Nanobody variants against a DUF2188 protein

The starting design is a 117-residue nanobody (VHH) that sits mainly against the helices of its target, a DUF2188 domain-containing protein from Bacillota. All structures and outcomes here come from computation, and none is measured in an experiment.

Target sequence: MPWTMNDYPNTWKNFDELERKKAIDIGNAMLKDGYKEGDVIPIATQQAKDWYKDATKDELDELKHKHITQHQKDQSANPKLNDENVHVYFEDDEWKVKTEGAKQASDTFEKKADATKRAQDIADNRGTKVIEHNKNETS

Starting nanobody: QWQLVESGGGLVQAGGSLRLSCTASGFTLSTAINGWYRQTAGNEREWVAFILTGGTTFYADSVKGRFTISRDNAKNTVYLQMNSLKPEDTAVYYCAALDTRIYIFNWGQGTPVTVSS

The two are predicted to dock like this:
């Protein structure tokens, strides 16, 4: 059911690559929260079009280097993890975001700054802290 | 600390109107898809309305023509105007925001609406 750049609704076949990737990200976030495909596709379509029209160079670059599968693993809605701090660490040539106690990273980024921003947004939502690790540090 | 706080719920007779408000603090609604959901006892929550970052709106079939979602970015507030209310609209109404850059859903605590016949 989650979409990928290789398996997505026909509605998005003629989108520019980053426009399509944005639609997939939005759509997958909605699917994960329990929305039905028929409701998701029109909303994700229009939101991606609106976003892409006004996206800055920095926003496009961030999306270009983002991995789709990390959004499908987002643990922010897991109630058992809501009170835990959020770690930023480097592993397998990527910057990763993981809630303390989680088995897997919820997000992966090419740039530390993007991972830190994501972690801070999660931690702020919970009222907890971000714990940053150096590249040579184990998580 | 961020939060979404709903208000405006209550008891209303069928055919009446209510206006729900949802104010965000600690984050900005203008970069988010904002929505209203509702949940009745023993059922899964259902979406009611969305407003996109560009202002385009979407409505569930059950509320089209009766409900209107709007947003005031200066007040960081989203509204749901509910007209021609029916007993079937009785539910707890939740405000939600999906940030389109980081994909975090933020939910309010809910505001109960009861529509009596």

Numbering is sequential along each chain, with no antibody scheme. In the binder's CDR2, F50, L52, T53 and F58 cover a patch around target I43, Q46 and Q47. Framework Y37 and W47 meet target Y35, while CDR3 reaches target K22, D25, I26, A29 and D33.

Trial 1. What does L52G + F105R do to the starting design?

Prediction: Computed binding goes down. Binder L52 originally rests on target Q46 and Q47, and binder F105 on target D33 and Y35. Glycine removes one hydrophobic side chain and arginine replaces the other with a charge. The variant cannot be placed reliably, and the two effects cannot be separated.

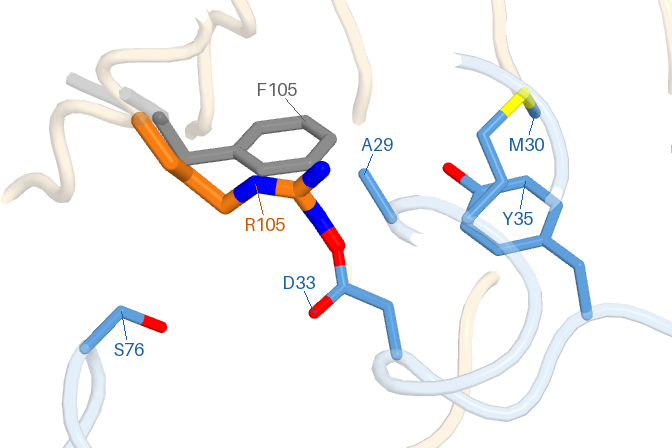
F105R beside target A29, M30, D33, Y35 and S76, with the old side chain gray, the new one orange and target residues blue. Throughout, dashed lines are the polar contacts of just the one model drawn; the text goes by what most predictions agree on, which may be fewer bonds.

Trial 2. How does the starting design respond to G54N + Y103Q?

Prediction: The pair lowers computed binding. Beforehand, binder G54 grazes target D50, while binder Y103 hydrogen-bonds to target K22 and lies against D25 and I26. Losing the ring or glycine's backbone freedom could matter, but no dependable pose emerges to show which.

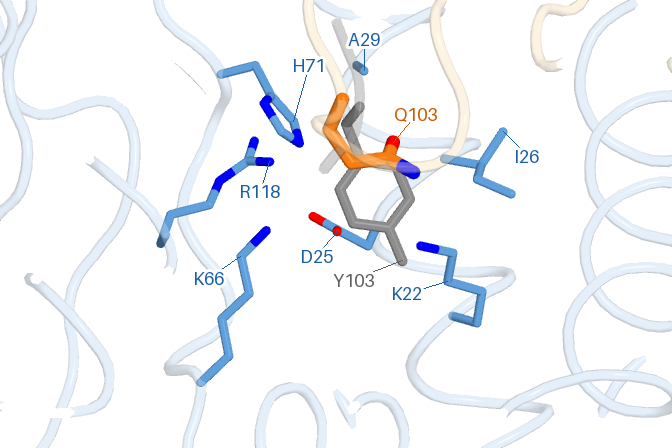
Y103Q among target residues including K22, D25, I26 and A29.

Trial 3. What follows from L98Y in CDR3?

Prediction: Computed binding falls relative to the start. Leucine sits against target A29, whereas tyrosine only brushes target D25. Binder Y103 also loses its packing on target I26, and binder F105 on target Y35, suggesting that the bulky ring disturbs its neighbours.

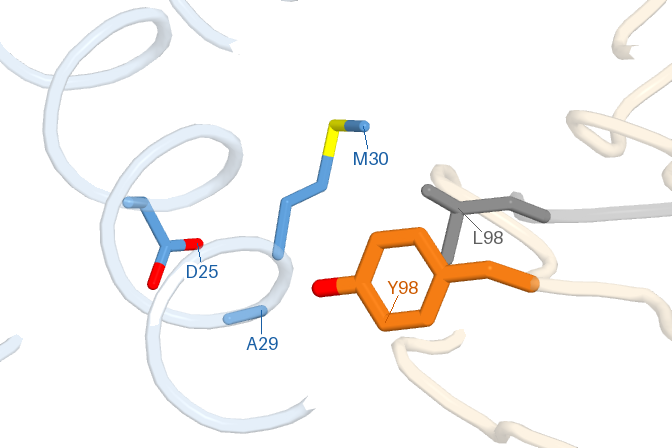
L98Y with target D25, A29 and M30.

Trial 4. How does F105N compare with the start?

Prediction: Computed binding is about the same. The ring's contacts with target D33 and Y35 give way to a hydrogen bond from asparagine to D33, and binder F50 parts from target M30. The polar bond may offset the lost packing. The mutation is not kept.

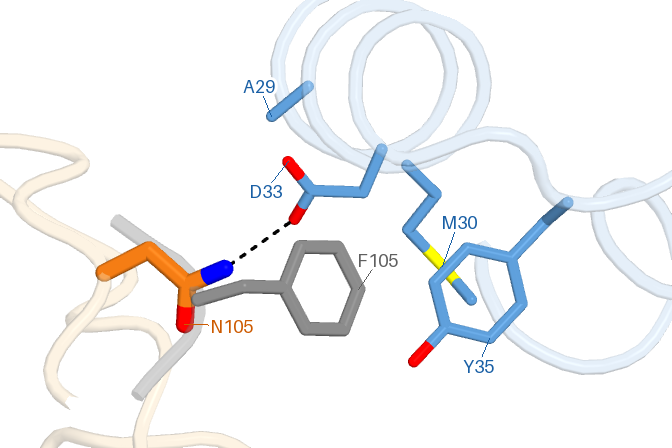
F105N beside target A29, M30, D33 and Y35.

Trial 5. What is the effect of R101E + I102Y in CDR3?

Prediction: Computed binding holds roughly steady, so the start remains the best design so far. Binder R101 has no consistent partner, and glutamate there lies near the like charge of target E62. Binder I102 touches target R118 and D121, with a backbone hydrogen bond to R118; tyrosine lies against target N125 instead. These contacts do not explain the even result.

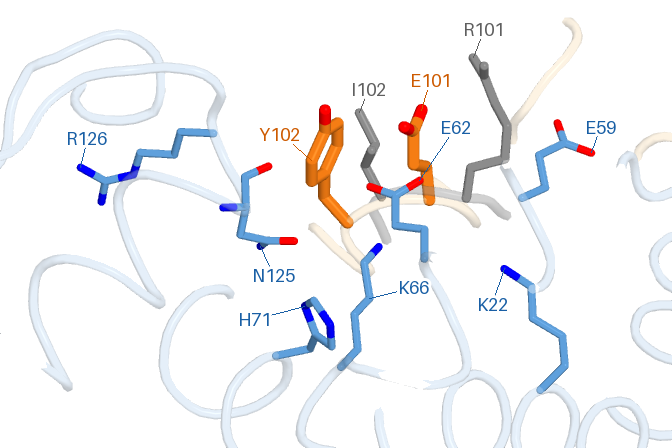
R101E + I102Y with target residues including E62, K66, N125 and R126.

Trial 6. What happens with L52Q in CDR2?

Prediction: Computed binding drops far below that of the start. Leucine lies against Q46 and Q47 on a target helix, and with glutamine the nanobody has no reliable placement. Although those target residues have polar tips, their carbon stems may favor a nonpolar partner.

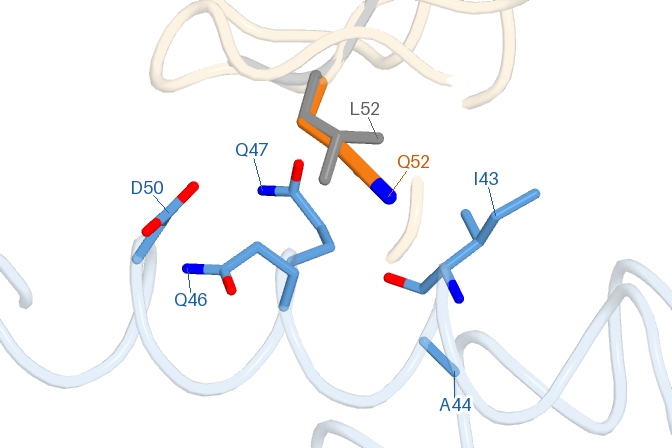
L52Q laid onto the earlier design's pose, near target I43, Q46, Q47 and D50.

Trial 7. What happens with L52F?

Prediction: Computed binding goes down sharply from the start. Phenylalanine is hydrophobic too, yet no trustworthy pose replaces leucine's fit against target Q46 and Q47. Together with L52Q, this suggests that the site needs leucine's size and shape as well as its nonpolar character.

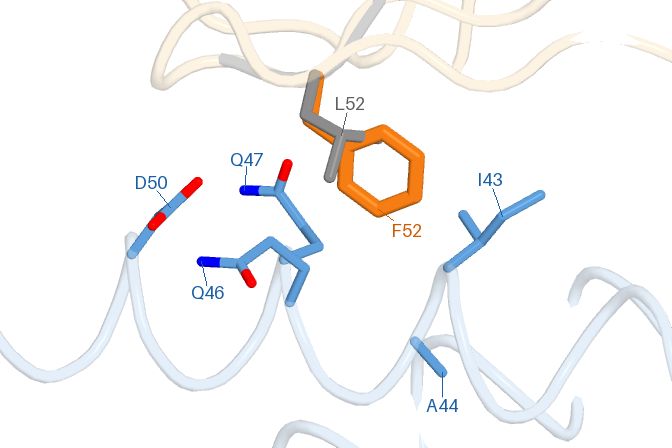
L52F overlaid on the earlier design's pose, near target I43, Q46, Q47 and D50.

Trial 8. Where does F50N in CDR2 leave the design?

Prediction: Computed binding stays about level with the start, and the mutation is set aside. Phenylalanine contacts target M30, Y35 and I43. Asparagine keeps the latter two and adds a hydrogen bond to Y35, although binder W47 loses its hydrogen bond to target D39. A smaller polar group seems adequate if it still reaches Y35 and I43.

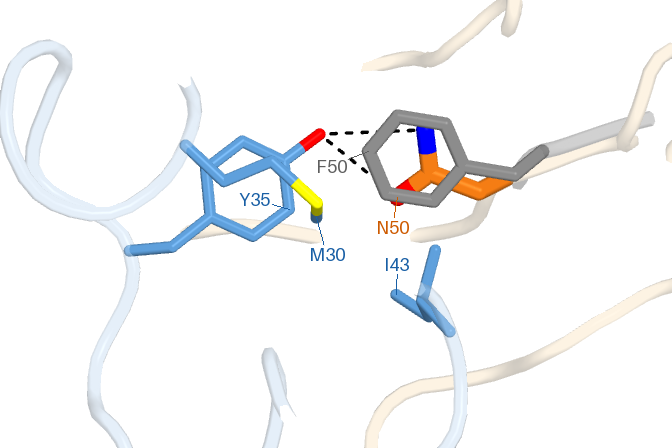
F50N with target M30, Y35 and I43.

Trial 9. How does T100I in CDR3 fare?

Prediction: Computed binding goes up, making this the best design so far. Both residues form a backbone hydrogen bond with target K22 and touch target Q47, but in a shifted pose isoleucine also reaches target I26 and W51. Trading a hydroxyl for more hydrocarbon probably suits these hydrophobic neighbours.

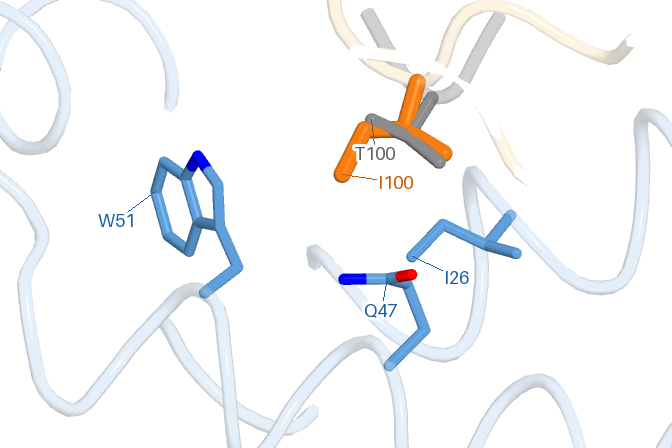
T100I with target I26, Q47 and W51, the old binder laid onto the new pose.

Trial 10. With T100I carried forward, what does F58M do?

Prediction: There is little change in computed binding. Methionine covers target P42, I43 and Q46 just as phenylalanine does, so a flexible hydrophobic chain apparently can stand in for this CDR2 ring. As the pose moves, binder T56 gains a hydrogen bond to target D50 and binder Y37 loses one to target Y35. The design keeps F58.

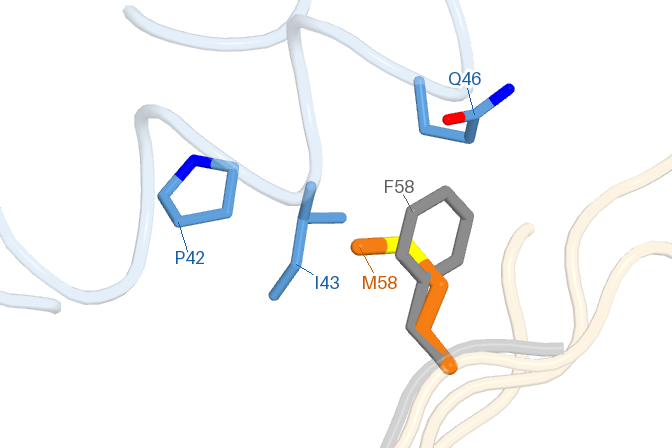
F58M with target P42, I43 and Q46, the old binder overlaid on the new pose.

Trial 11. What comes of adding L98V + F105Y to the T100I design?

Prediction: Computed binding rises, and both mutations are carried forward. Valine gives up leucine's contact with target A29 and finds no lasting replacement. Binder F105 lies against target M30, D33 and Y35, whereas tyrosine hydrogen-bonds to D33 and meets the target's D74, S76 and A77, with a backbone hydrogen bond to S76. In the altered pose, binder G54 gains a backbone hydrogen bond to target D50, and binder Y37 stops packing against target Y35. A ring that also hydrogen-bonds plausibly helps, but neither mutation is tested alone.

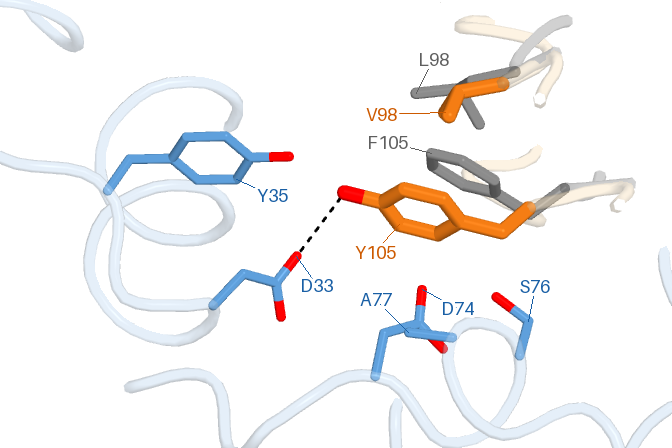
L98V + F105Y with target D33, Y35, D74, S76 and A77, the old binder laid onto the new pose.

Trial 12. How does L52P + F58Y affect the best design so far?

Prediction: Computed binding falls steeply. Before the change, binder L52 contacts target Q46 and Q47, and binder F58 contacts target P42, I43 and Q46; afterward the placement is uncertain. Proline may distort CDR2, and other replacements of L52 also fare poorly, but the added hydroxyl at position 58 could contribute.

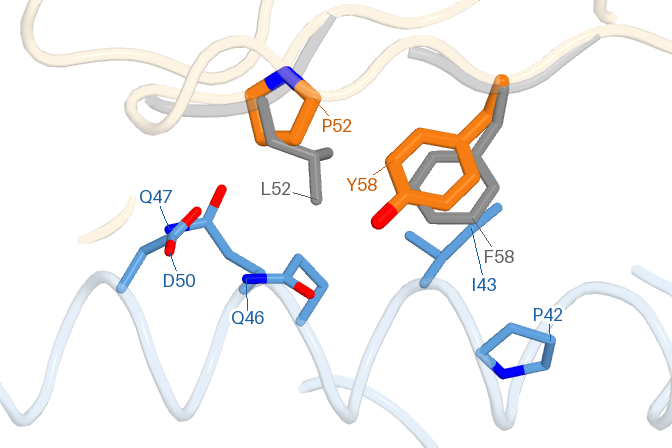
L52P + F58Y laid onto the earlier design's pose, with target P42, I43, Q46, Q47 and D50.

Trial 13. What does F50G do to the best design so far?

Prediction: It sends computed binding down. Phenylalanine rests on target Y35 and I43, while glycine hardly reaches Y35. The nanobody shifts, bringing its Y37 and W47 onto target D33. Binder Y37 loses its hydrogen bond to target Y35, and binder W47 and I33 lose packing on target D39 and Q47, respectively. Since asparagine is tolerated in the starting design, the likely problem is the space left empty.

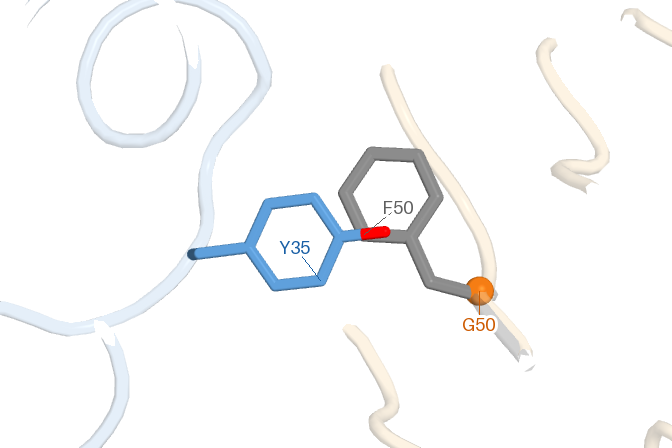
F50G with target Y35, the old binder overlaid on the new pose.

Trial 14. How does I102T in CDR3 compare with the best design so far?

Prediction: Computed binding goes up, and the mutation is kept. Isoleucine has a backbone hydrogen bond with target R118 and touches target D121, while threonine has no persistent target contact. The pose changes, however, and binder R101 forms a salt bridge with target E62. The benefit may be indirect, with a small polar residue letting the loop settle differently.

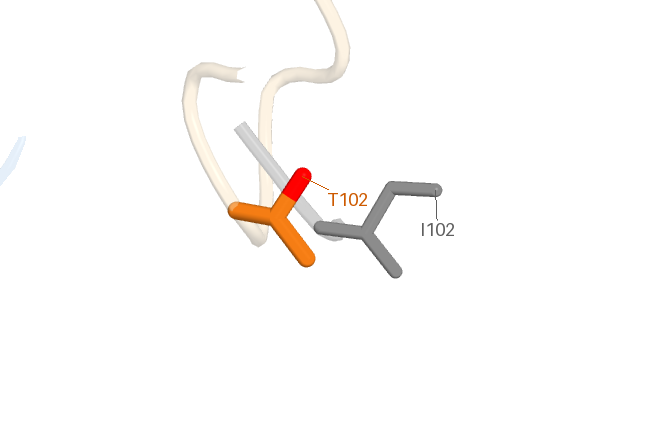
I102T with the old binder laid onto the new pose and no target residue near enough to draw.

Trial 15. With I102T in place, what is the effect of Y103V?

Prediction: Computed binding goes down by a wide margin. Tyrosine hydrogen-bonds to target D25 and spans target D25, I26, A29 and H71; valine retains only packing on D25 and I26. The nanobody moves, losing the hydrogen bonds from its Y37 to target Y35 and its G54 to target D50. New contacts, from binder Q3 to the backbone of target G101 and K103 and from binder S7 to target S106, evidently do not compensate. Valine probably lacks the reach and hydroxyl this site favors.

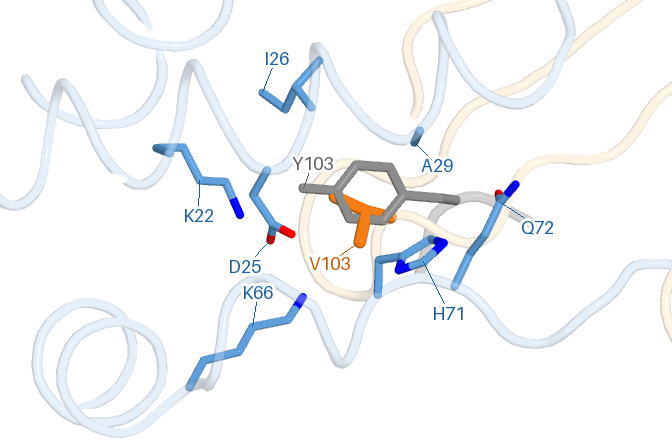
Y103V among target residues including D25, I26, A29 and H71.

The best design overall carries L98V + T100I + I102T + F105Y. Its computed binding is far above that of the start, and its interface is predicted with confidence.

Final nanobody: QWQLVESGGGLVQAGGSLRLSCTASGFTLSTAINGWYRQTAGNEREWVAFILTGGTTFYADSVKGRFTISRDNAKNTVYLQMNSLKPEDTAVYYCAAVDIRTYIYNWGQGTPVTVSS

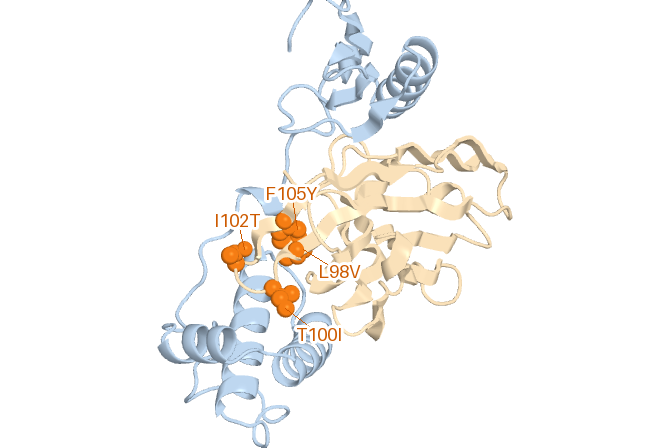
The whole final complex, with the target pale blue, the binder pale orange and side chains that differ from the start as orange spheres.

The predictions favor a binder whose CDR2 covers the target helix around I43, Q46 and Q47. That means leucine at binder position 52, a side chain at 50 that reaches target Y35 and I43, and a hydrophobic residue such as phenylalanine or methionine at 58. In CDR3 they favor isoleucine at 100 near target Q47, tyrosine at 103 across target D25 and I26, and threonine at 102, alongside an R101 that pairs with target E62. Binder Y105, which hydrogen-bonds to target D33 and Y35 in the final model, is favored together with V98.

The predictions argue against replacing binder L52, stripping position 50 to glycine, putting tyrosine at 98 or shrinking Y103. Across these sites, hydrophobic bulk appears useful only where its shape fits the target.